# Nanobody substitutions at a CENP-V/GFA domain interface

The site on this bacterial CENP-V/GFA domain-containing protein posed a mixed chemical problem: glutamates and arginines, which are costly to strip of water, lay beside cysteines and aromatic rings. All structures were modelled, and every verdict on binding came from prediction rather than measurement.

Target sequence: MSETWEGGCLCGDVRYRARGAPKWVAWCHCESCRRHSGAAAAAFAAFDEPDLETTRGAITRFASSPGMQRGFCARCGSTLTCQGGQRPGEVHLHVGSLDHPERLPPPTAQFFPEERLPWFPKDCVAPRAKPADAGSPGAG

Starting nanobody: EVQLVESGGGLVQAGGSLGLSCSASGLLVSKTNVGWYRQAPGKQREFVARIHKTGSTYYADTVKGRFTISRDNAKNTVYLQMNSLKPEDTAVYYCSSPESPASLYWGQGTLVTVSS

Co-folded model of the target and the binder:
């Protein structure tokens, strides 16, 4: 069964739809994510870029550093996407821009933990469950 | 086309100091985040320090108060000043710049040996 994730900006000018299950959900503590979102840490749900469709308006993009693009709504400023870095071909949706972020699996990873604010909880991820794909008899 | 060249490694006694340099070409250190990582024999590469393009600095807990990262934008160079060195700081030190989605740039490394 194919699942669909819809979201958009605060003002409604920009909407999107992502197909399938997110590849991962994680926190990012890097300074760039904090400054762009205005939050103490950003949470992202990752999808393959072809699975994301803009369904209303257009995402405005800012090249925040070499190889990084940050998407937002030009009218209201809502942060929507982040792309680039070490994950080519992915688009990372700001979790707060989803219509139903409560349906996401909990984050299982943190990026840039060395930049985490000292008062941010260090135990903000679920324990890593063994991958369902590891039903193999002797694979490492 | 992007090159990161480390220099300044060597042998130093415990308690001593050493300064490392990372000269960049093909990118501007003022427009990206440049960091230092290290790898001791038989261990995984670990984060040491990073300077954000805004000037903010970040350090691993094991080096806070002893190491200082800085940059000189005119020379396109990032520095790591290492004070109060311990034998545990012995490693190959790598300069790195997280860049385009297709690549992460690393230098060839410079060896730092801290004798007890």
């Amino acid at each position: 069964m194919s699942e669909t994730w819809e979201g958009g900006c605060l003002c409604g000018d920009v909407r999107y739809r992502a197909r399938g299950a997110p590849k991962w959900v994680a926190w990012c503590h890097c300074e760039s994510c904090r400054r762009h979102s205005g939050a103490a840490a950003a949470a992202f749900a990752a999808f393959d870029e072809p699975d994301l469709e803009t369904t209303r308006g257009a995402i405005t993009r800012f090249a925040s550093s070499p190889g990084m693009q940050r998407g937002f709504c030009a009218r209201c400023g809502s942060t929507l996407t982040c792309q680039g870095g070490q994950r080519p071909g992915e688009v990372h949706l700001h979790v707060g821009s989803l219509d139903h972020p409560e349906r996401l699996p909990p984050p299982t990873a943190q990026f840039f933990p060395e930049e985490r604010l000292p008062w941010f909880p260090k135990d903000c991820v679920a324990p890593r469950a063994k991958p369902a794909d590891a039903g193999s008899p002797g694979a490492g | 086309e992007v090159q990161l060249v480390e220099s300044g490694g060597g042998l130093v006694q415990a308690g001593g100091s050493l300064g490392l340099s990372c000269s960049a070409s093909g990118l501007l250190v003022s427009k990206t985040n440049v960091g230092w990582y290290r790898q001791a024999p038989g261990k995984q590469r670990e984060f040491v320090a990073r300077i954000h393009k805004t000037g903010s600095t970040y350090y691993a807990d094991t080096v806070k108060g002893r190491f200082t990262i800085s940059r000189d934008n005119a020379k396109n160079t990032v520095y790591l000043q290492m004070n109060s060195l311990k034998p545990e700081d012995t490693a190959v030190y790598y300069c790195s710049s997280p860049e385009s989605p297709a690549s992460l740039y690393w230098g060839q490394g410079t060896l730092v040996t801290v004798s007890s």

Numbering is sequential along each chain and follows no antibody scheme. Each mutant was compared with the parent, the best design at that point. Residues belong to the binder unless assigned to the target.

## CDR2 and the target glutamates

H52→Y replaced a CDR2 histidine lying against target E31. The substitution was expected to lower affinity. Tyrosine kept the packing and added a hydrogen bond to that glutamate, so the contacts did not explain the loss.

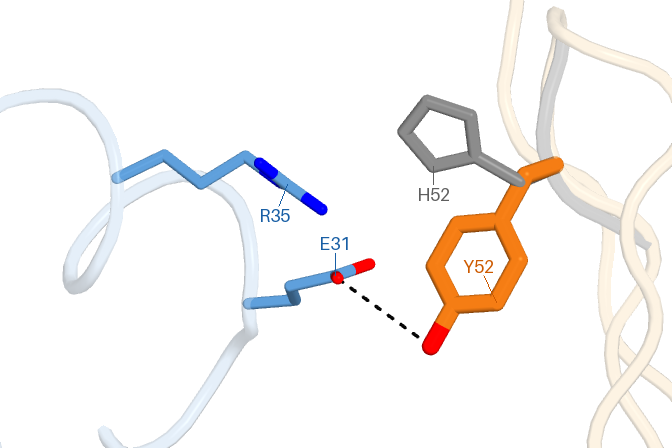
H52→Y near target E31 and R35, with the old side chain gray, the new one orange and target residues blue. Each close-up shows one of several predicted models, with close polar atoms joined by dashes; some don't hold up in repeat predictions, and the text doesn't count them.

R50→Q + P101→S changed an arginine that met target F112 and formed salt bridges with target E114 and E115, plus a CDR3 proline without a steady partner. In prediction, this mutant looked like a large step backward. It had no reliable pose, possibly because neutral glutamine cannot form salt bridges.

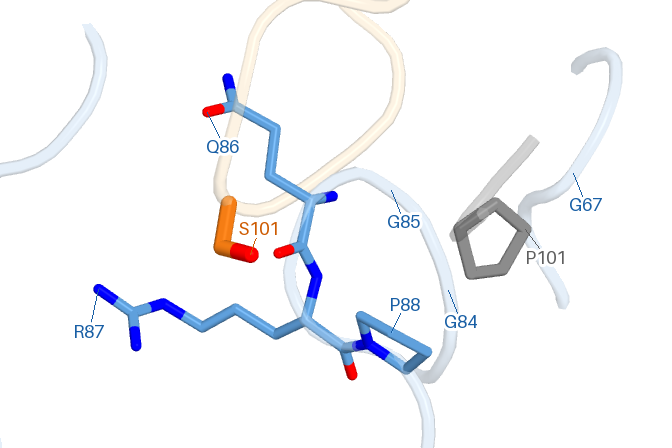
P101→S, overlaid on the parent pose, near target G85, Q86 and R87.

R50→W + L104→H altered the same arginine and a CDR3 leucine grazing target Q86. The mutant was computationally classed as strongly affinity-lowering. No dependable placement emerged, and tryptophan's bulk may have been a poor exchange for charge.

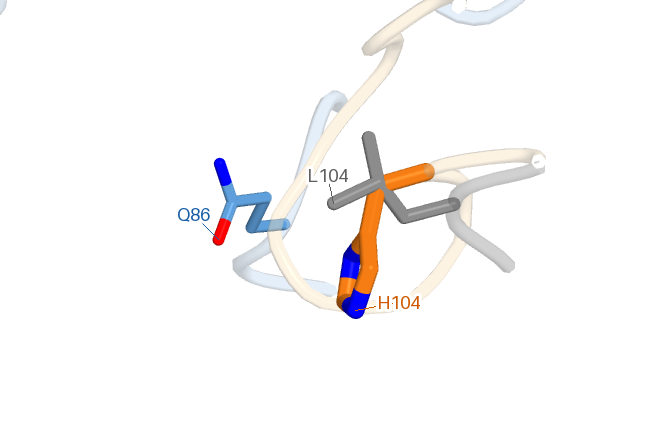
L104→H, overlaid on the parent pose, near target Q86.

R50→F changed the salt-bridging arginine alone. When it was introduced, the model gave much looser binding. The pose was uncertain, but losing R50 was evidently sufficient, suggesting that the target's glutamate pair needed a positive partner.

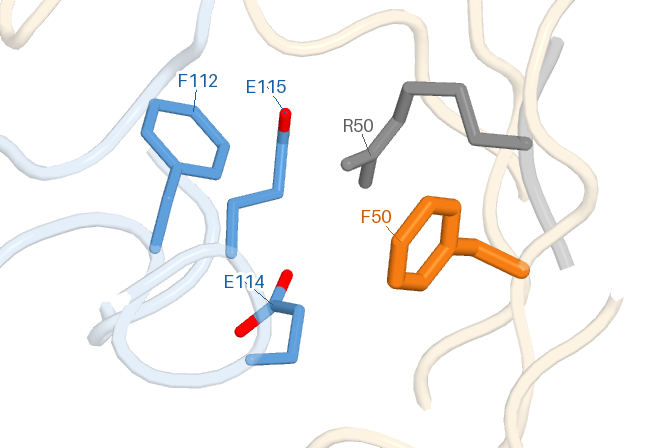
R50→F near target F112, E114 and E115.

R50→I + E99→H replaced that arginine and a CDR3 glutamate with no lasting contact. By prediction, the pair probably impaired binding severely. The binder again lacked a credible pose, consistent with a need for charge at position 50.

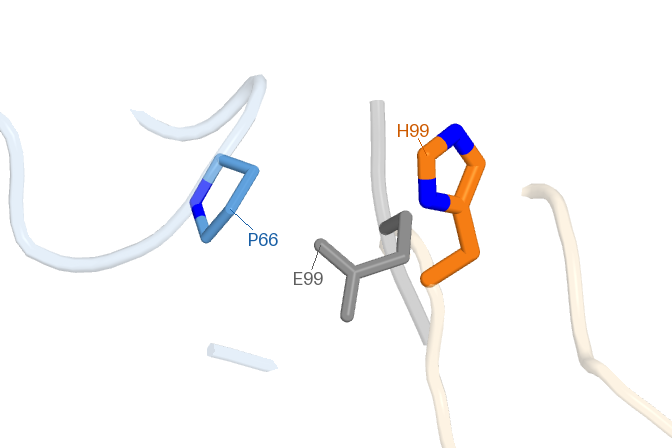
E99→H near target P66.

## CDR3 and its CDR2 neighbours

A102→L enlarged a CDR3 alanine that skimmed target G85. It was expected to raise affinity, and the mutant became the parent. Leucine found no steady partner, but L27 now met target P66 and L104 met target G67, suggesting an indirect effect on how the loops sat.

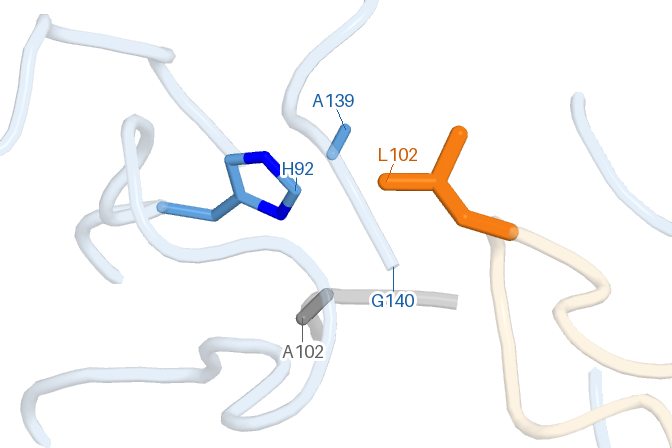
A102→L near target H92, A139 and G140.

Y58→D + E99→M removed a tyrosine that hydrogen-bonded to target E31 and R34 and lay against target E115. In this parent, E99 engaged target S32 by hydrogen bond, M68 by packing and R70 by salt bridge. The modelled mutant looked like a major setback. No trustworthy pose resulted; plausibly, aspartate repelled the target glutamates while methionine forfeited the salt bridge.

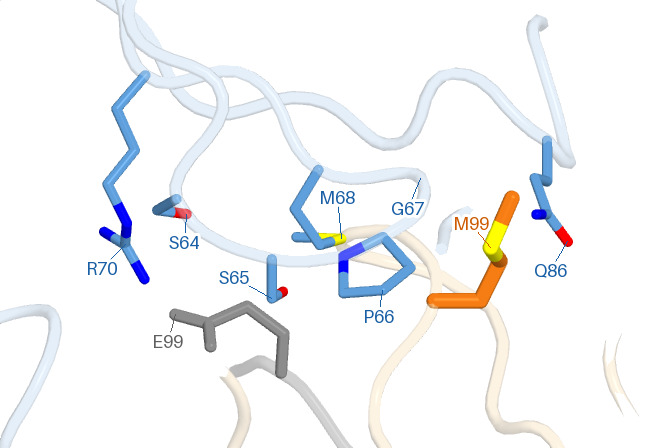
E99→M, overlaid on the parent pose, near target S64, M68 and R70.

E99→V changed only the glutamate facing target S32, M68 and R70. Prediction classed it as affinity-lowering. The binder shifted, with valine against target Q86, and L27, N33 and S100 lost contacts. The carboxylate had probably helped anchor CDR3.

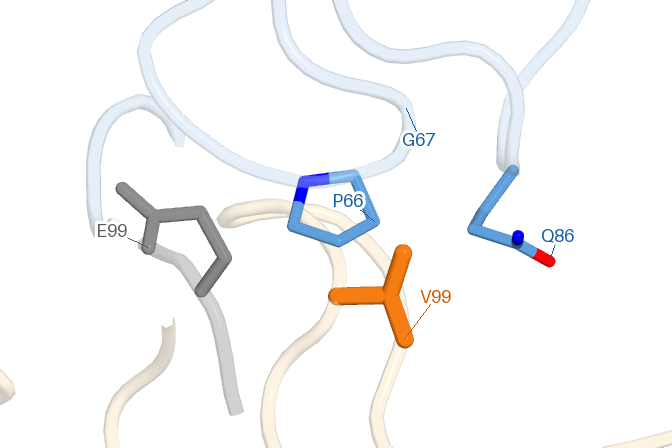
E99→V near target P66, G67 and Q86.

H52→T + E99→D shortened that glutamate and replaced a histidine now contacting target E31 and S32. Introducing both gave looser predicted binding. In a shifted pose, threonine hydrogen-bonded to target E31, while aspartate merely brushed target F112. The missing salt bridge may have mattered, though neither substitution was isolated.

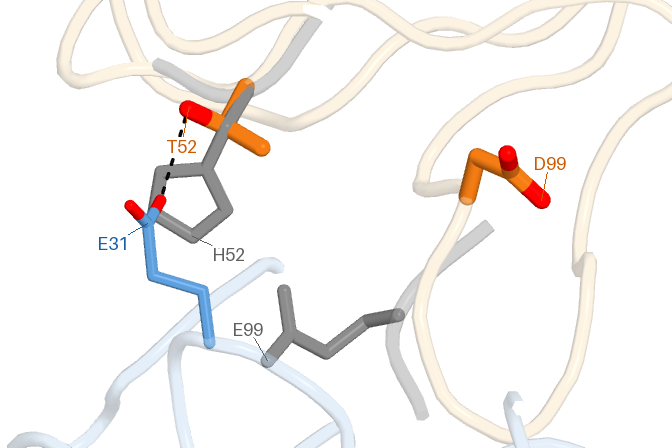
H52→T + E99→D with target E31.

Y59→N + S100→G altered a tyrosine grazing target E114 and a serine resting on target C30. According to the model, this probably impaired binding. N59 had no steady partner, and glycine lightly touched target C28, C30, C33, R70 and F112. The binder moved and R50 lost its salt bridge to target E114, a possible cause.

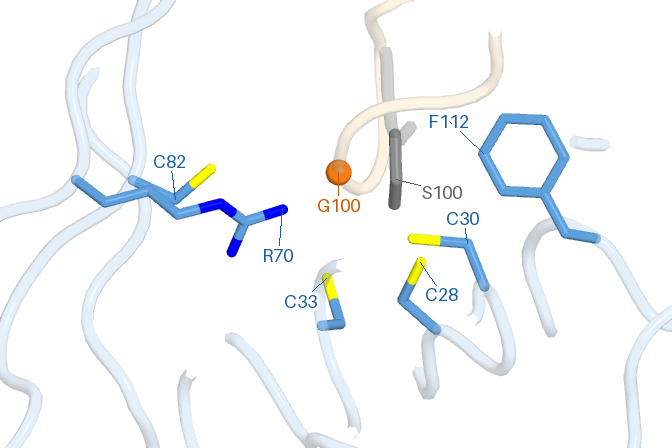
S100→G near target C28, C30, C33 and C82.

K53→R + S100→G combined the same serine substitution with replacement of a lysine hydrogen-bonded to the target S64 backbone. The pair was expected to raise affinity and was carried forward. Arginine kept that bond and added one to target S32; glycine made only light contacts, while P101 gained packing against target F44 and C82. Glycine may have let proline settle deeper, but its two mutants fared oppositely, so it could not take sole credit.

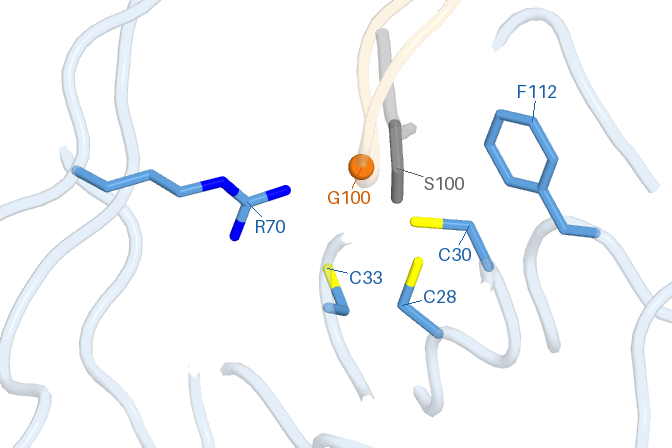
S100→G near target C28, C30, R70 and F112.

Y58→L + S103→N replaced the tyrosine contacting target E31 and E115 and a serine skimming target Q86. In prediction, the mutant looked far poorer. It could not be placed reliably, perhaps because leucine lacks the hydroxyl that bonded to target E31.

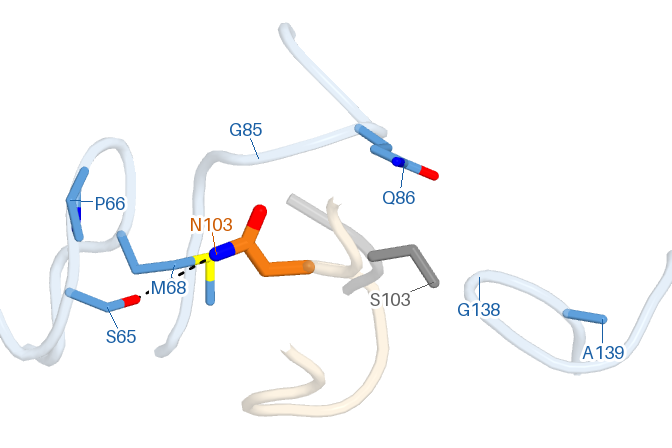
S103→N near target M68, G85 and Q86.

H52→L + E99→D changed the histidine hydrogen-bonded to target S32 and the glutamate now bonded to target S64, S65 and R70. Prediction classed the mutant as roughly affinity-preserving, and the parent was retained. Leucine lay against target E31, and aspartate kept all three polar partners. As the pose shifted, new hydrogen bonds from N33 and Y37 may have offset losses at positions 50, 52 and 53.

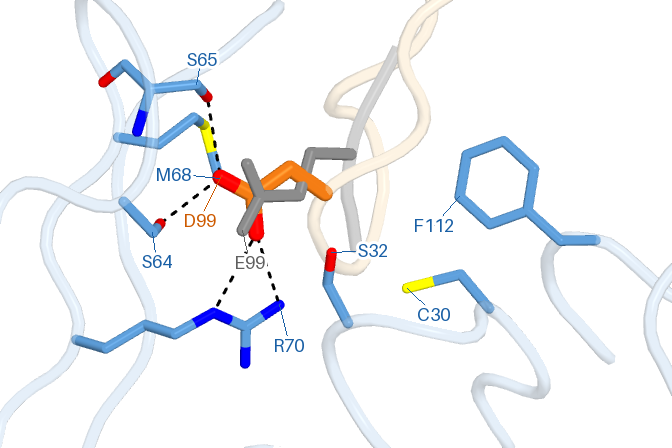
E99→D near target S64, S65 and R70.

## CDR3 along the target's loops and aromatic residues

L104→Q replaced a leucine lightly touching target S65, P66, M68 and G85. With glutamine introduced, modelled binding was looser. Q104 met target F111 and F112, and its backbone bonded to target Q86, but the binder shifted and F47 and R50 lost packing. Leucine apparently supported a better overall fit.

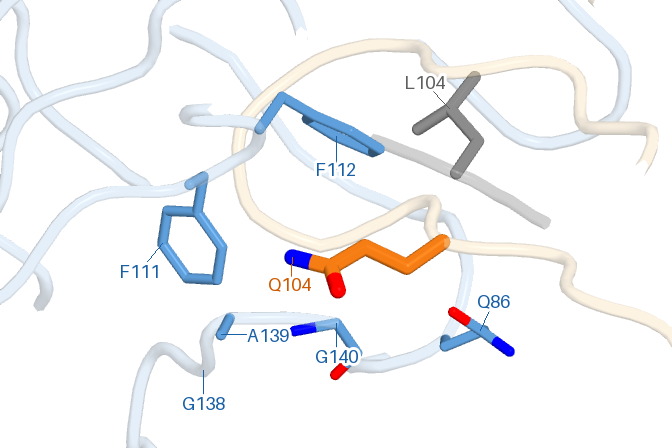
L104→Q near target Q86, F111 and F112.

S56→D + S103→D replaced serines that respectively hydrogen-bonded to target E31 and grazed target Q86. The prediction was that this probably impaired binding greatly. D103 formed a salt bridge with target R87, but D56 had no steady contact, and R50 left target E114 and approached the like-charged target R34. Repulsion between D56 and target E31 may have displaced the binder.

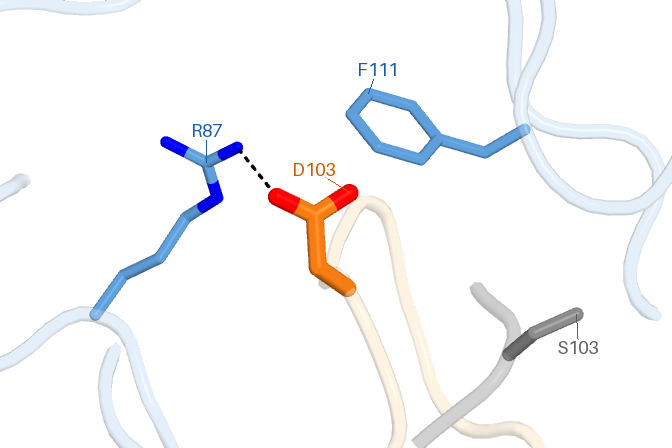
S103→D near target R87 and F111.

N33→Y + P101→V changed a CDR1 asparagine hydrogen-bonded to target S32 and a proline nestled among target W24, F44, C82, H92 and F111. The pair was expected to lower affinity. Tyrosine bonded to target E31, S32 and E115, but valine reached only target R87 and H92, so lost aromatic packing may have outweighed those gains.

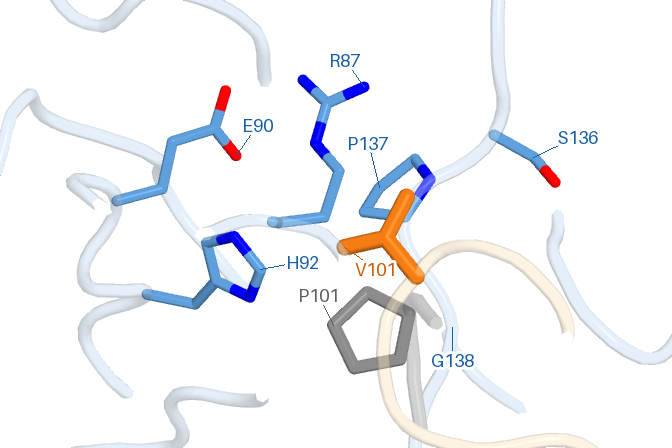
P101→V near target R87, E90 and H92.

P98→H + S103→N replaced a proline lying against target F112 and the serine near target Q86. The modelled mutant looked like an improvement and became the parent. Both new residues met target F112, histidine also reached target C30, and E99 gained packing against target S64 and S65. Broader packing was a likely reason, although the two contributions were not separated.

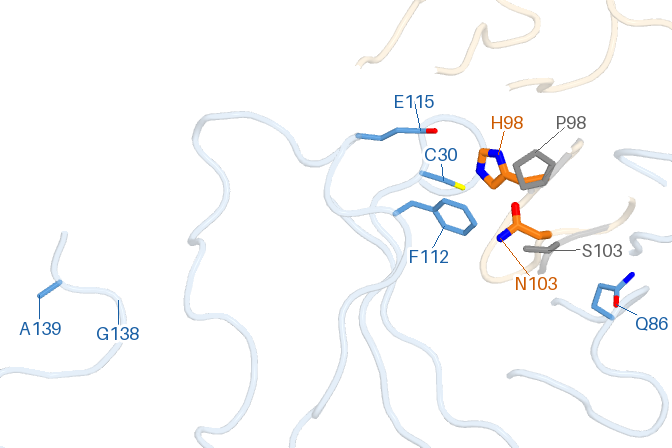
P98→H + S103→N near target C30, Q86 and F112.

N33→K + G100→L altered the asparagine bonded to target S32 and the glycine skirting target C28, C30 and C33. Prediction classed the mutant as strongly affinity-lowering. Lysine met target F112 and leucine target F111, while R53 and Y105 lost hydrogen bonds. Leucine may have been too bulky beside the cysteines, though lysine could also have contributed.

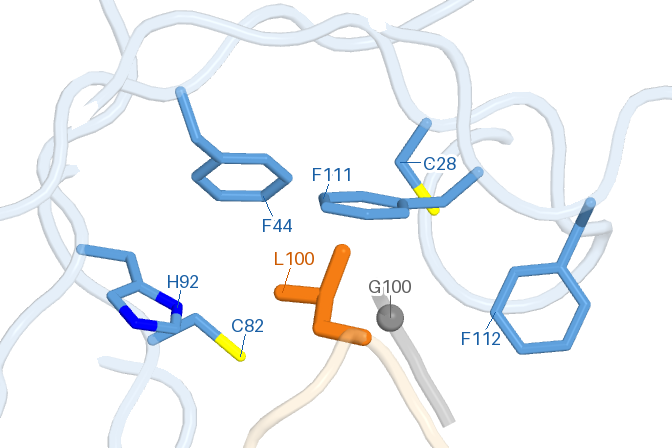
G100→L near target C28, F44 and F111.

## The whole interface

The best design carried K53→R + P98→H + S100→G + A102→L + S103→N. It was predicted to bind far better than the starting nanobody, with a confidently modelled interface.

Final sequence: EVQLVESGGGLVQAGGSLGLSCSASGLLVSKTNVGWYRQAPGKQREFVARIHRTGSTYYADTVKGRFTISRDNAKNTVYLQMNSLKPEDTAVYYCSSHEGPLNLYWGQGTLVTVSS

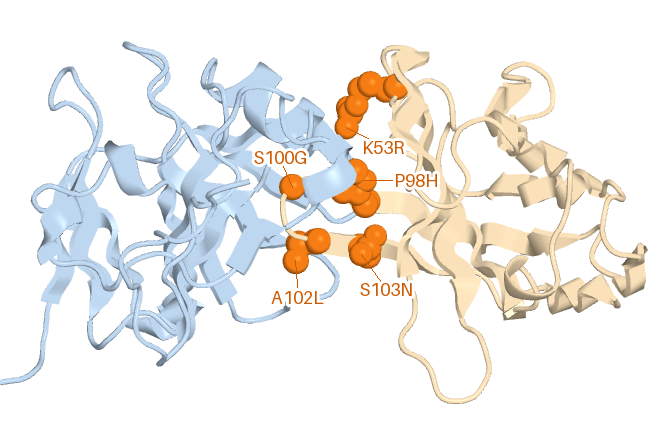
The final complex, with the target pale blue, the binder pale orange and substituted side chains as orange spheres.

In CDR2, the predictions favored arginine at position 50 against target E114 and E115, and neutral hydrogen-bond donors at 54, 56 and 58 around target E31. H52 and R53 extended this network to target S32, S64 and S65.

In CDR3, they favored an acid at 99 facing target R70, a small residue at 100 beside the cysteines, and proline at 101 among the aromatic rings. H98 and N103 covered target F112, while leucines at 102 and 104 rested against target M68. Only A102→L was shown to give a predicted gain alone.

The predictions argued against losing the charges at 50 or 99, and against tyrosine at 52 or glutamine at 104. Less certainly, because the evidence came from double mutants, they disfavored acids near target E31, replacement of Y58, and bulk at 33 or 100. New contacts seldom helped when the binder shifted away from established ones.